Interviewer: The target is a BTB domain-containing protein from Obtectomera, and the binder is a small designed protein.
Target sequence: MECPHLAVSWESYRSSICNGLTTLQQRGEFVDMTLAADGHLVKVHRMVLCLVSPYIKTLIASVDCPHPVIFLNDISYEVLQAILQYIYTGEVIVSKENFKSFMTAGRALCIRGLDDMS
Starting binder: MSKKKEERAIKKAAKQLRKMFKKDGYELSKKGMENLVRVAMQLPDDFTLIIVPKIKEPEEPPYKIPVREIKKVLAEQ

Here is the predicted structure of the unmutated complex.
Amino acid sequence: MECPHLAVSWESYRSSICNGLTTLQQRGEFVDMTLAADGHLVKVHRMVLCLVSPYIKTLIASVDCPHPVIFLNDISYEVLQAILQYIYTGEVIVSKENFKSFMTAGRALCIRGLDDMS
Amino acid sequence: MSKKKEERAIKKAAKQLRKMFKKDGYELSKKGMENLVRVAMQLPDDFTLIIVPKIKEPEEPPYKIPVREIKKVLAEQ
């Protein structure tokens, strides 16, 4: 005898969560760490960054200060924005001239999906 | 402070900080150090900047500097 069960699913779940997180970051809501590059400060979510980068997770876990700021040397604001788009949505379109800098930054931060391509 | 005077102070502080970093075995470009000063100016004194190297050597730890140390150098200009 089969056990009768009903499936309930949220078909757009993944896209809804990713878009929701992106919107929260763009509005500065629930942000709890800062990235600095090219003279700019961008507030982001520790949970998102730590999930996508074991290196960032280690950095945050190893500091005993209330407000760590991760400074990215020689990264343009455009490349930082591309990194954040990738982190928050899993994909990004990067110009040919920015591609090397984007990949270099991704490797320096040990971001999943980018550091394996080294 | 005028915009021109502030820019000169930033560049002088960056030059001094670059020498200090080199003594600790870390080097940022001239522009990178200026950006570090500009970022520090936007932050509270009790914050700490963690500098991620662009090309990471396997066992090289990140460089850490309190914002107040950068502001101290800037104030001396």
Everything said here about structure and binding is a structure prediction model's expectation, not a measurement, and real binding may differ. The first candidate carries two mutations, G32E in helix 2 and I51K in strand 1. Do they leave the predicted affinity of the binder intact?

Designer: No, predicted affinity drops by a large margin, so the parent sequence stays as it is. In the parent, the binder's Gly32 lightly brushes the target's Phe71 and Asn73, and the binder's Ile51 packs against Phe71. With both mutations, the model finds no placement it trusts. A likely reason is that the new side chains bring charge to a spot where Ile51 offers a greasy surface, but the pair can't be separated.

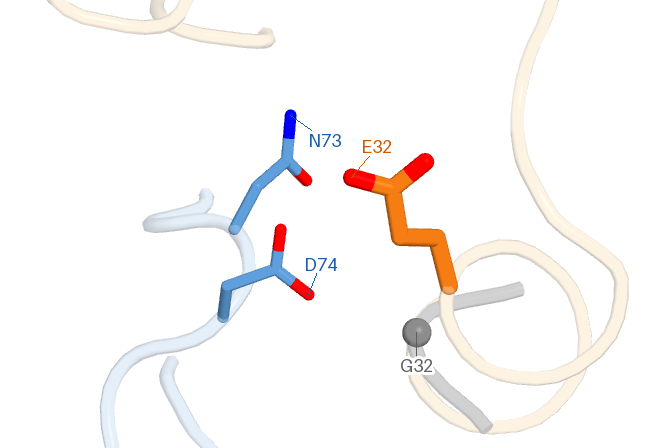
Close-up of G32E, with the old side chain gray, the new one orange and the target's Asn73 and Asp74 blue. Only one of the repeated predictions is pictured each time, with dashes for its possible hydrogen bonds; the text follows the consensus of the predictions, so the two can differ.

Interviewer: Next come Q42N, at the end of helix 2, and I51T, in strand 1. Would you anticipate this candidate to bind less well than the parent sequence?

Designer: Yes, weaker binding is predicted, and the parent stays. The parent's Gln42 side chain hydrogen-bonds to the backbone of the target's Gly39 and rests on Leu41, while Ile51 covers Phe71. Neither replacement has a reliable modelled position. Both new side chains are shorter, which probably costs reach or cover, though the blame can't be divided.

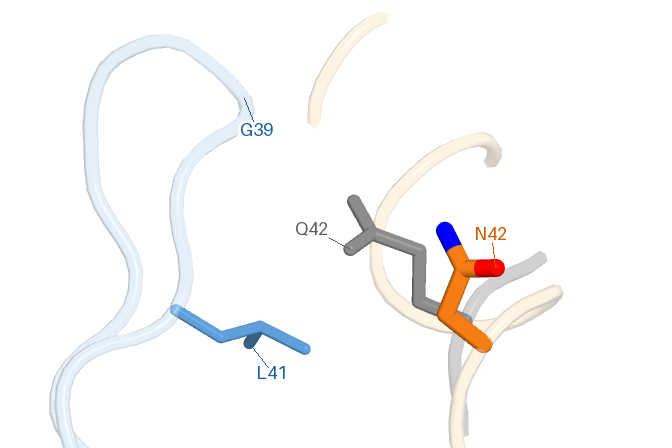
Close-up of Q42N beside the target's Gly39 and Leu41.

Interviewer: The third candidate combines G32V in helix 2 with V52N in strand 1. Is it a stronger predicted binder than the parent sequence, or a weaker one?

Designer: A much weaker one, by prediction, so it isn't carried forward. The parent's Val52 sits among the target's Tyr55, Leu72, Ala108 and Leu109, and its backbone pairs with that of Phe71. The mutated complex gives no dependable pose. Asparagine is polar, and probably a poor match for that largely hydrophobic pocket. What G32V adds to the loss is unknown.

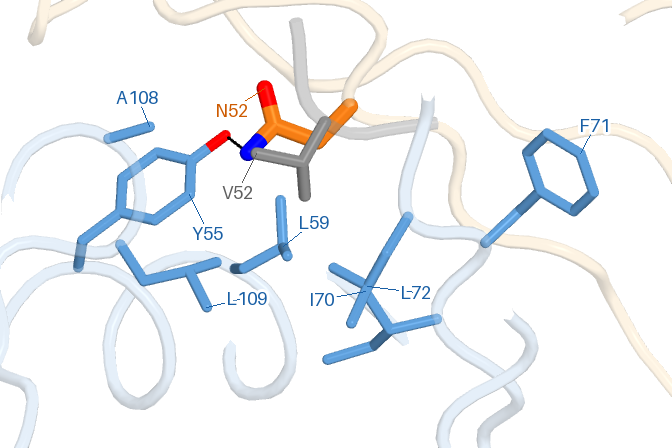
Close-up of V52N among the target's Tyr55, Leu59, Ile70, Phe71, Leu72, Ala108 and Leu109.

Interviewer: Position 52 again, now alone: V52I. What is it expected to do to the interaction with the target?

Designer: Nothing notable; the predicted interaction holds at about the same strength, and the parent sequence is kept. Ile52 still packs on the target's Tyr55 and Leu72. It gains Leu59 and Ile70, gives up Ala108 and Leu109, and keeps the backbone pairing with Phe71 while adding Asn73. Isoleucine is just as greasy and only slightly larger, so the pocket seems to accept it by trading some contacts for others.

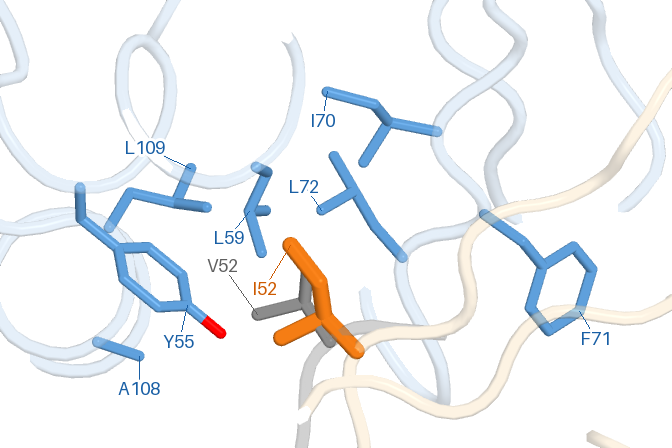
Close-up of V52I among the target's Tyr55, Leu59, Ile70, Phe71, Leu72, Ala108 and Leu109.

Interviewer: Now L43I, in the loop after helix 2. Does it reduce the binder's predicted affinity?

Designer: Yes, predicted affinity decreases, and the parent stays. Leu43 packs on the target's Leu41 and Val69, but the model can't place the isoleucine version with confidence. The two side chains are equally hydrophobic and equal in size, so the difference presumably lies in their branching. The contacts don't settle it.

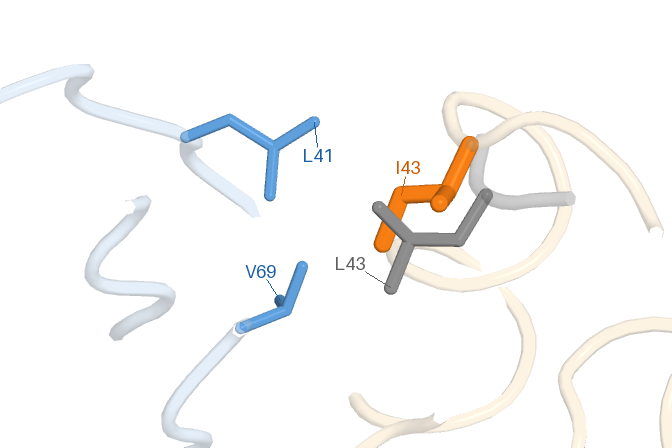
Close-up of L43I beside the target's Leu41 and Val69.

Interviewer: Two mutations follow: K54N, in the loop after strand 1, and K64Y, in strand 2. Any predicted binding penalty?

Designer: None; a bonus is predicted, and this candidate becomes the parent sequence. Lys54 packs on the target's Thr104, and Asn54 has no steady contact in its place. Lys64 rests on Val63; Tyr64 keeps that contact and adds a hydrogen bond to the target's Ser62. Tyrosine is both aromatic and polar, which may suit this mixed patch. The binder's Leu43 loses its contact with Leu41, yet the total still improves. The tyrosine's gains are the visible ones, but the two mutations aren't tested apart.

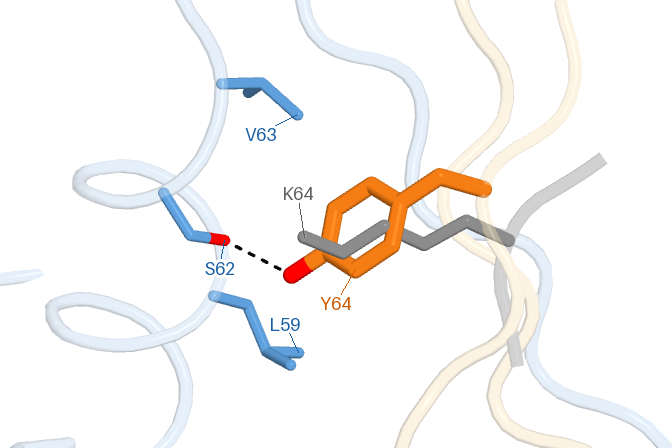
Close-up of K64Y beside the target's Leu59, Ser62 and Val63.

Interviewer: From that new parent, L28Q, in the loop before helix 2, is joined by Q42E. Do they leave predicted affinity intact?

Designer: No, it drops a long way in the predictions, and the parent is unchanged. Leu28 packs on the target's Asn73, and Gln42 on Leu41. After the mutations there is no trustworthy pose to compare. One plausible cause is that glutamate puts a negative charge next to hydrophobic Leu41, but L28Q could matter as much.

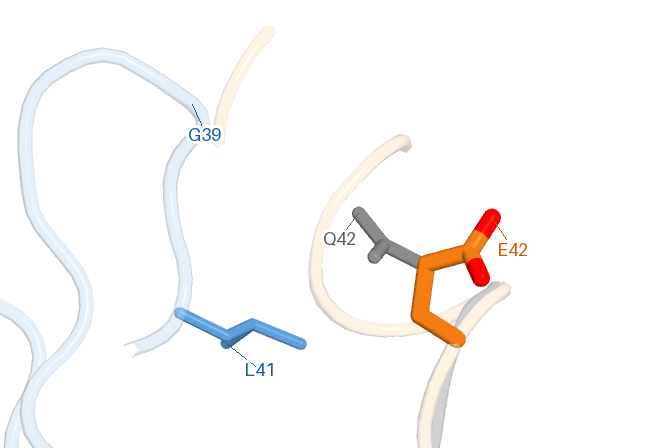
Close-up of Q42E beside the target's Gly39 and Leu41.

Interviewer: L28V and V52S come together in the next candidate. Is it anticipated to bind less well than the parent sequence?

Designer: Yes, much weaker binding is anticipated from the model, and the parent stays. In this parent, Val52 packs on the target's Leu72 and pairs through its backbone with Phe71 and Asn73, while Leu28 covers Asn73. The model loses confidence in the whole arrangement. Both mutations shrink a hydrophobic side chain, and serine is polar too, so lost greasy contact is a reasonable guess.

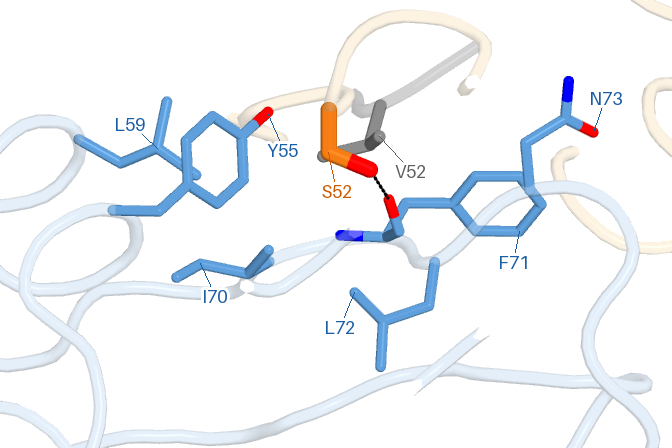
Close-up of V52S among the target's Tyr55, Leu59, Ile70, Phe71, Leu72 and Asn73.

Interviewer: Then L28F with N35R, the latter in helix 2. A stronger predicted binder than the parent, or a weaker one?

Designer: A far weaker one, as modelled, so the parent is retained. Phe28 still packs on the target's Asn73. Arg35 forms a salt bridge with the target's Asp38, but Asn35's contacts with Gly39 and Phe71 disappear, and the binder's Val39 also lets go of Gly39. The long, charged arginine may be too bulky for this close contact, and its salt bridge doesn't appear to repay the loss. L28F may contribute as well.

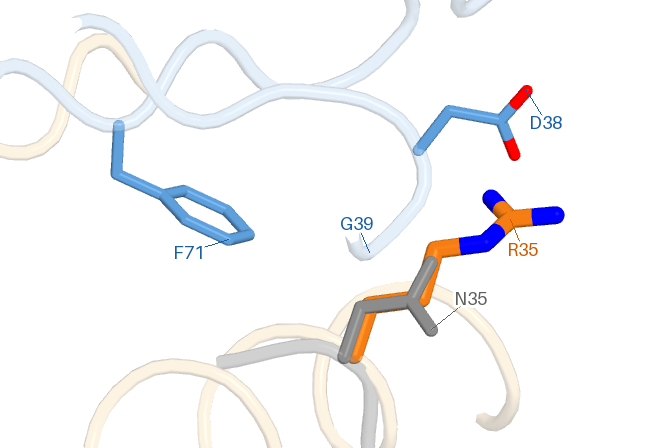
Close-up of N35R beside the target's Asp38, Gly39 and Phe71.

Interviewer: Helix 2 takes two mutations at once, N35K and V39F. What is predicted for the interaction?

Designer: It loosens badly in the predictions, and the parent stays. Asn35 touches the target's Gly39 and Phe71, while Val39 nests against Ala36, Gly39, Leu41 and Phe71. Neither new side chain gets a believable position. Phenylalanine is much larger than valine, so crowding is a fair suspicion, but this candidate alone can't tell it from the effect of the lysine.

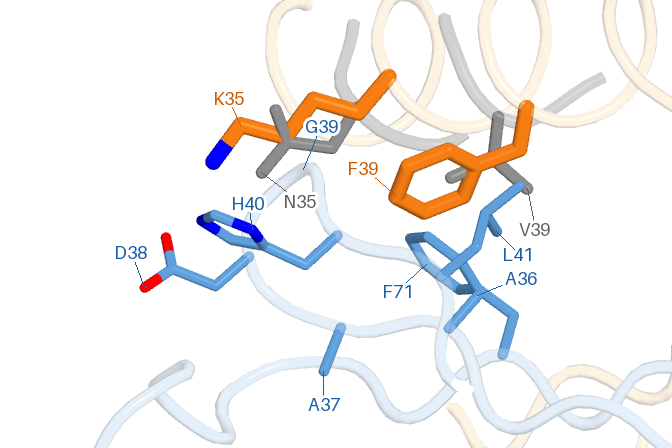
Close-up of V39F and N35K among the target's Ala36, Ala37, Asp38, Gly39, His40, Leu41 and Phe71.

Interviewer: Position 32 returns, with G32S alone. Does it reduce predicted affinity?

Designer: No, predicted affinity increases, and this candidate is the new parent sequence. Gly32 only grazes the target's Phe71 and Asn73; Ser32 makes a hydrogen bond to Asn73. A small polar side chain probably adds that bond without demanding much room.

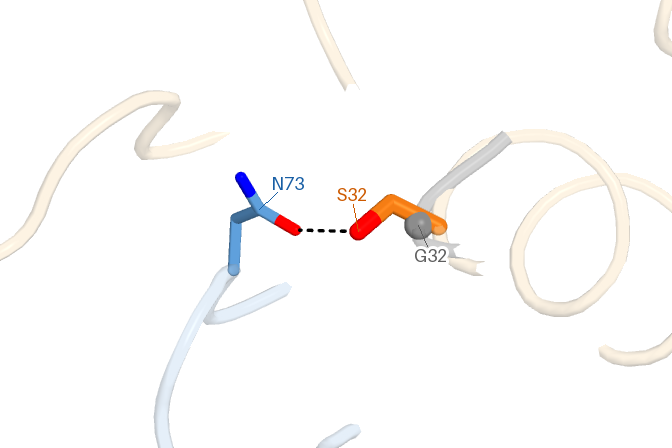
Close-up of G32S beside the target's Asn73.

Interviewer: N35H, alone this time. Any predicted binding penalty?

Designer: Yes, a penalty is predicted, and the parent is kept. His35 keeps the contacts with the target's Gly39 and Phe71 and even adds Asp38. Elsewhere, the binder's Ile55 loses its packing on Ala105. Histidine's larger ring may disturb the fit, but the local contacts don't really explain the result.

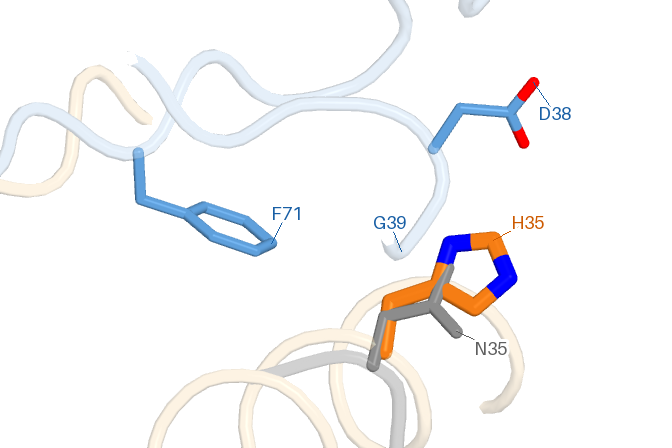
Close-up of N35H beside the target's Asp38, Gly39 and Phe71.

Interviewer: L28N is next, also alone. Does predicted affinity stay intact?

Designer: No, it falls sharply in the model's ranking, and the parent stays. Leu28 packs on the target's Asn73, whereas Asn28 hydrogen-bonds to that same residue. On paper that looks like a fair exchange. The likely cost is leucine's hydrophobic bulk, though the listed contacts don't account for so large a drop.

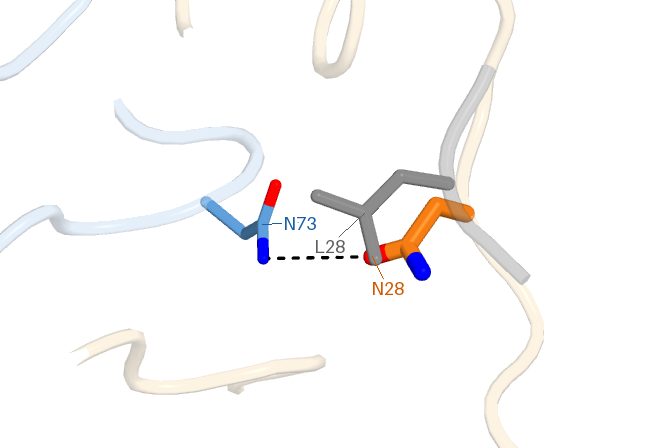
Close-up of L28N beside the target's Asn73.

Interviewer: In strand 1, I50V trims a side chain slightly. Is weaker binding than the parent's anticipated?

Designer: Yes, weaker binding is predicted, so the parent carries on. Val50 keeps everything Ile50 has: packing on the target's Leu59, Val63 and Ile70, and backbone pairing with Val69 and Phe71. The visible losses are in helix 2, where the binder's Asn35 and Val39 both come away from Phe71. Valine's smaller size may let the fit slacken, but that is only an inference.

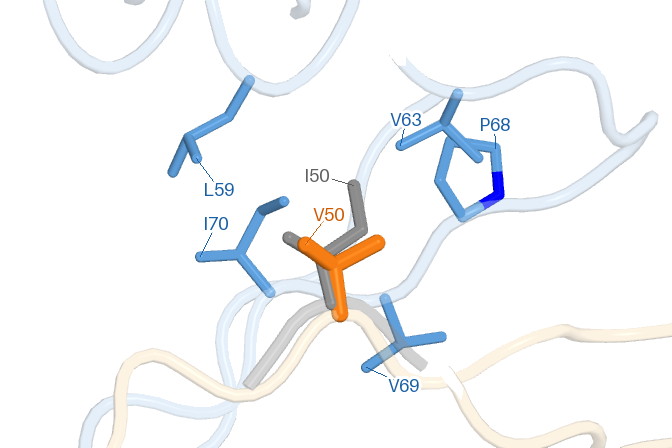
Close-up of I50V among the target's Leu59, Val63, Pro68, Val69 and Ile70.

Interviewer: S32A and I55V, the second in the loop after strand 1, make up the next candidate. Stronger or weaker, by prediction?

Designer: Much weaker, by prediction, and the parent remains. Ala32 can't replace Ser32's side-chain hydrogen bond to the target's Asn73 and merely skims the surface. Ile55 packs on Ile75, Ala105, Ala108 and Leu109, but the smaller Val55 only grazes Ala108. The binder's Asn35 gains Asp38, which evidently isn't enough. Both positions lose contact, so the damage can't be assigned to one.

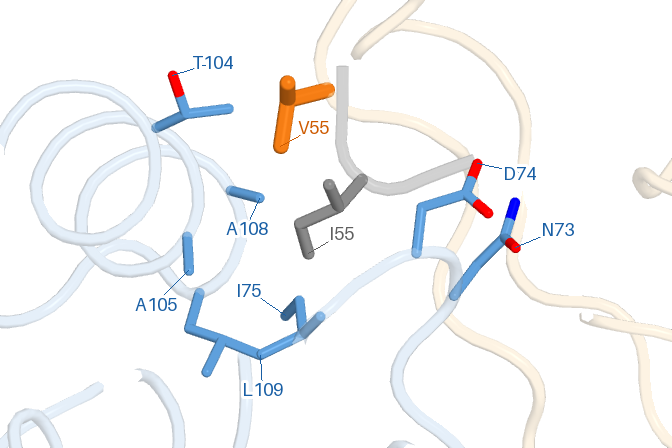
Close-up of I55V among the target's Asn73, Asp74, Ile75, Thr104, Ala105, Ala108 and Leu109.

Interviewer: V39F comes back without a partner. What does the model expect of the interaction?

Designer: It loosens greatly, by prediction, and the parent stays. Val39 packs on the target's Ala36, Leu41 and Phe71, and the phenylalanine version has no dependable pose. So this mutation is predicted to be damaging by itself, most likely because the ring is too big for the space valine fills.

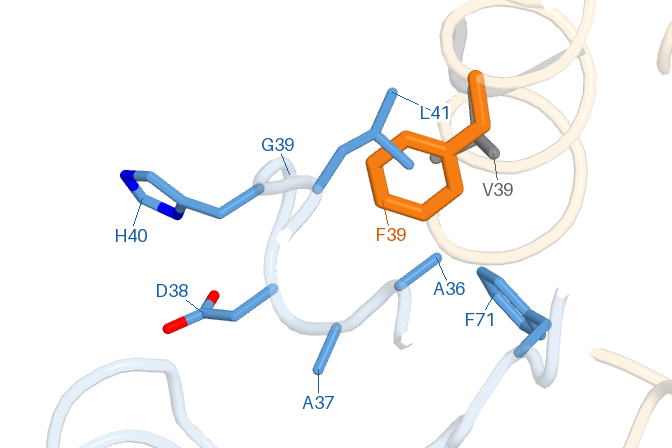
Close-up of V39F among the target's Ala36, Ala37, Asp38, Gly39, His40, Leu41 and Phe71.

Interviewer: And I51N, also on its own: does it reduce predicted affinity?

Designer: Yes, predicted affinity decreases severely, and the parent is unchanged. Ile51 packs on the target's Phe71, and the model can't settle on a pose with asparagine there. A polar side chain is probably a poor partner for that aromatic ring.

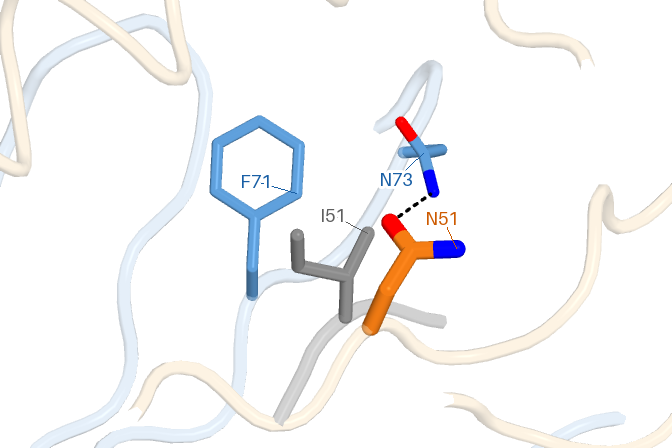
Close-up of I51N beside the target's Phe71 and Asn73.

Interviewer: The next candidate pairs P53V, in strand 1, with K56N, in the following loop. Any predicted binding penalty?

Designer: None; it's a predicted bonus, and the candidate becomes the parent sequence. Pro53 has a backbone hydrogen bond to the target's Asn73. Val53 instead packs on Tyr55 and Leu72 and pairs through its backbone with Phe71, taking over a role Val52 had. Lys56 barely meets Thr104, while Asn56 hydrogen-bonds to Asp74. Ser32 switches its hydrogen bond from Asn73 to Asp74, Asn35 gains Asp38, and Gln42 gains a hydrogen bond to Gly39's backbone. Phe47 loses His67 and Val69. Valine generally suits a paired strand better than proline, which may help, but the two mutations share the credit.

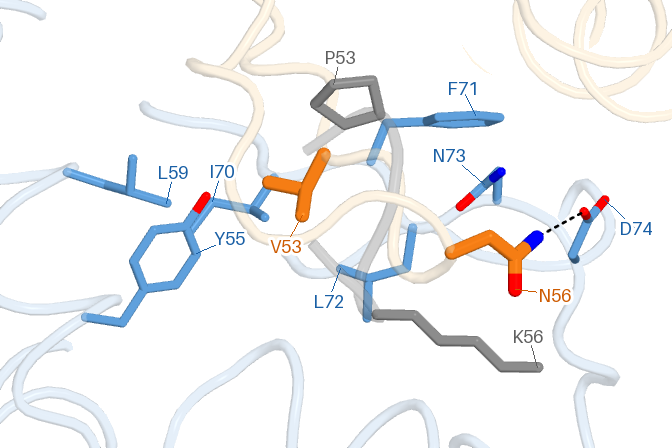
Close-up of P53V and K56N, with the old binder laid onto the new pose, among the target's Tyr55, Leu59, Ile70, Phe71, Leu72, Asn73 and Asp74.

Interviewer: That is the last candidate. Which sequence ends up best?

Designer: The last one, with G32S, P53V, K54N, K56N and K64Y together. It is predicted to bind far better than the starting binder.
Final sequence: MSKKKEERAIKKAAKQLRKMFKKDGYELSKKSMENLVRVAMQLPDDFTLIIVVNINEPEEPPYYIPVREIKKVLAEQ

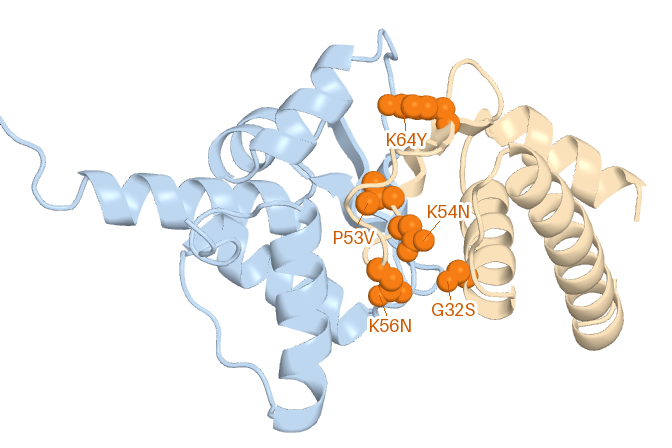
The whole final complex, with the target pale blue, the binder pale orange and the side chains that differ from the start as orange spheres.

Interviewer: So what does this target want from a binder?

Designer: The predictions favor a hydrophobic strand paired with the target's Val69 to Phe71 stretch. In the final model, Ile51 packs on Leu59, Val63 and Ile70, Val52 on Phe71, and Val53 on Tyr55 and Leu72. Each does roughly what its neighbor one position earlier did before P53V and K56N. In the earlier arrangement, I50V and I51N are each predicted to hurt alone, V52I is neutral, and polar residues at 52 appear only in losing pairs.

Helix 2 needs a close fit: valine at 39, not phenylalanine, and asparagine at 35, where histidine is worse alone and arginine or lysine fails in company. Serine at 32 is favored over glycine. Keep Gln42, whose replacements fail only in pairs. In the flanking loops, leucine is favored at 28 and 43, and the one test of a smaller residue at 55 fails alongside S32A.

At the edges, polar groups look useful: Tyr64 near Ser62, and Asn56 near Asp74, though each arrives with a partner mutation. Above all, avoid trading hydrophobic cover for a single polar contact. L28N gains a hydrogen bond and is still predicted to bind far less well.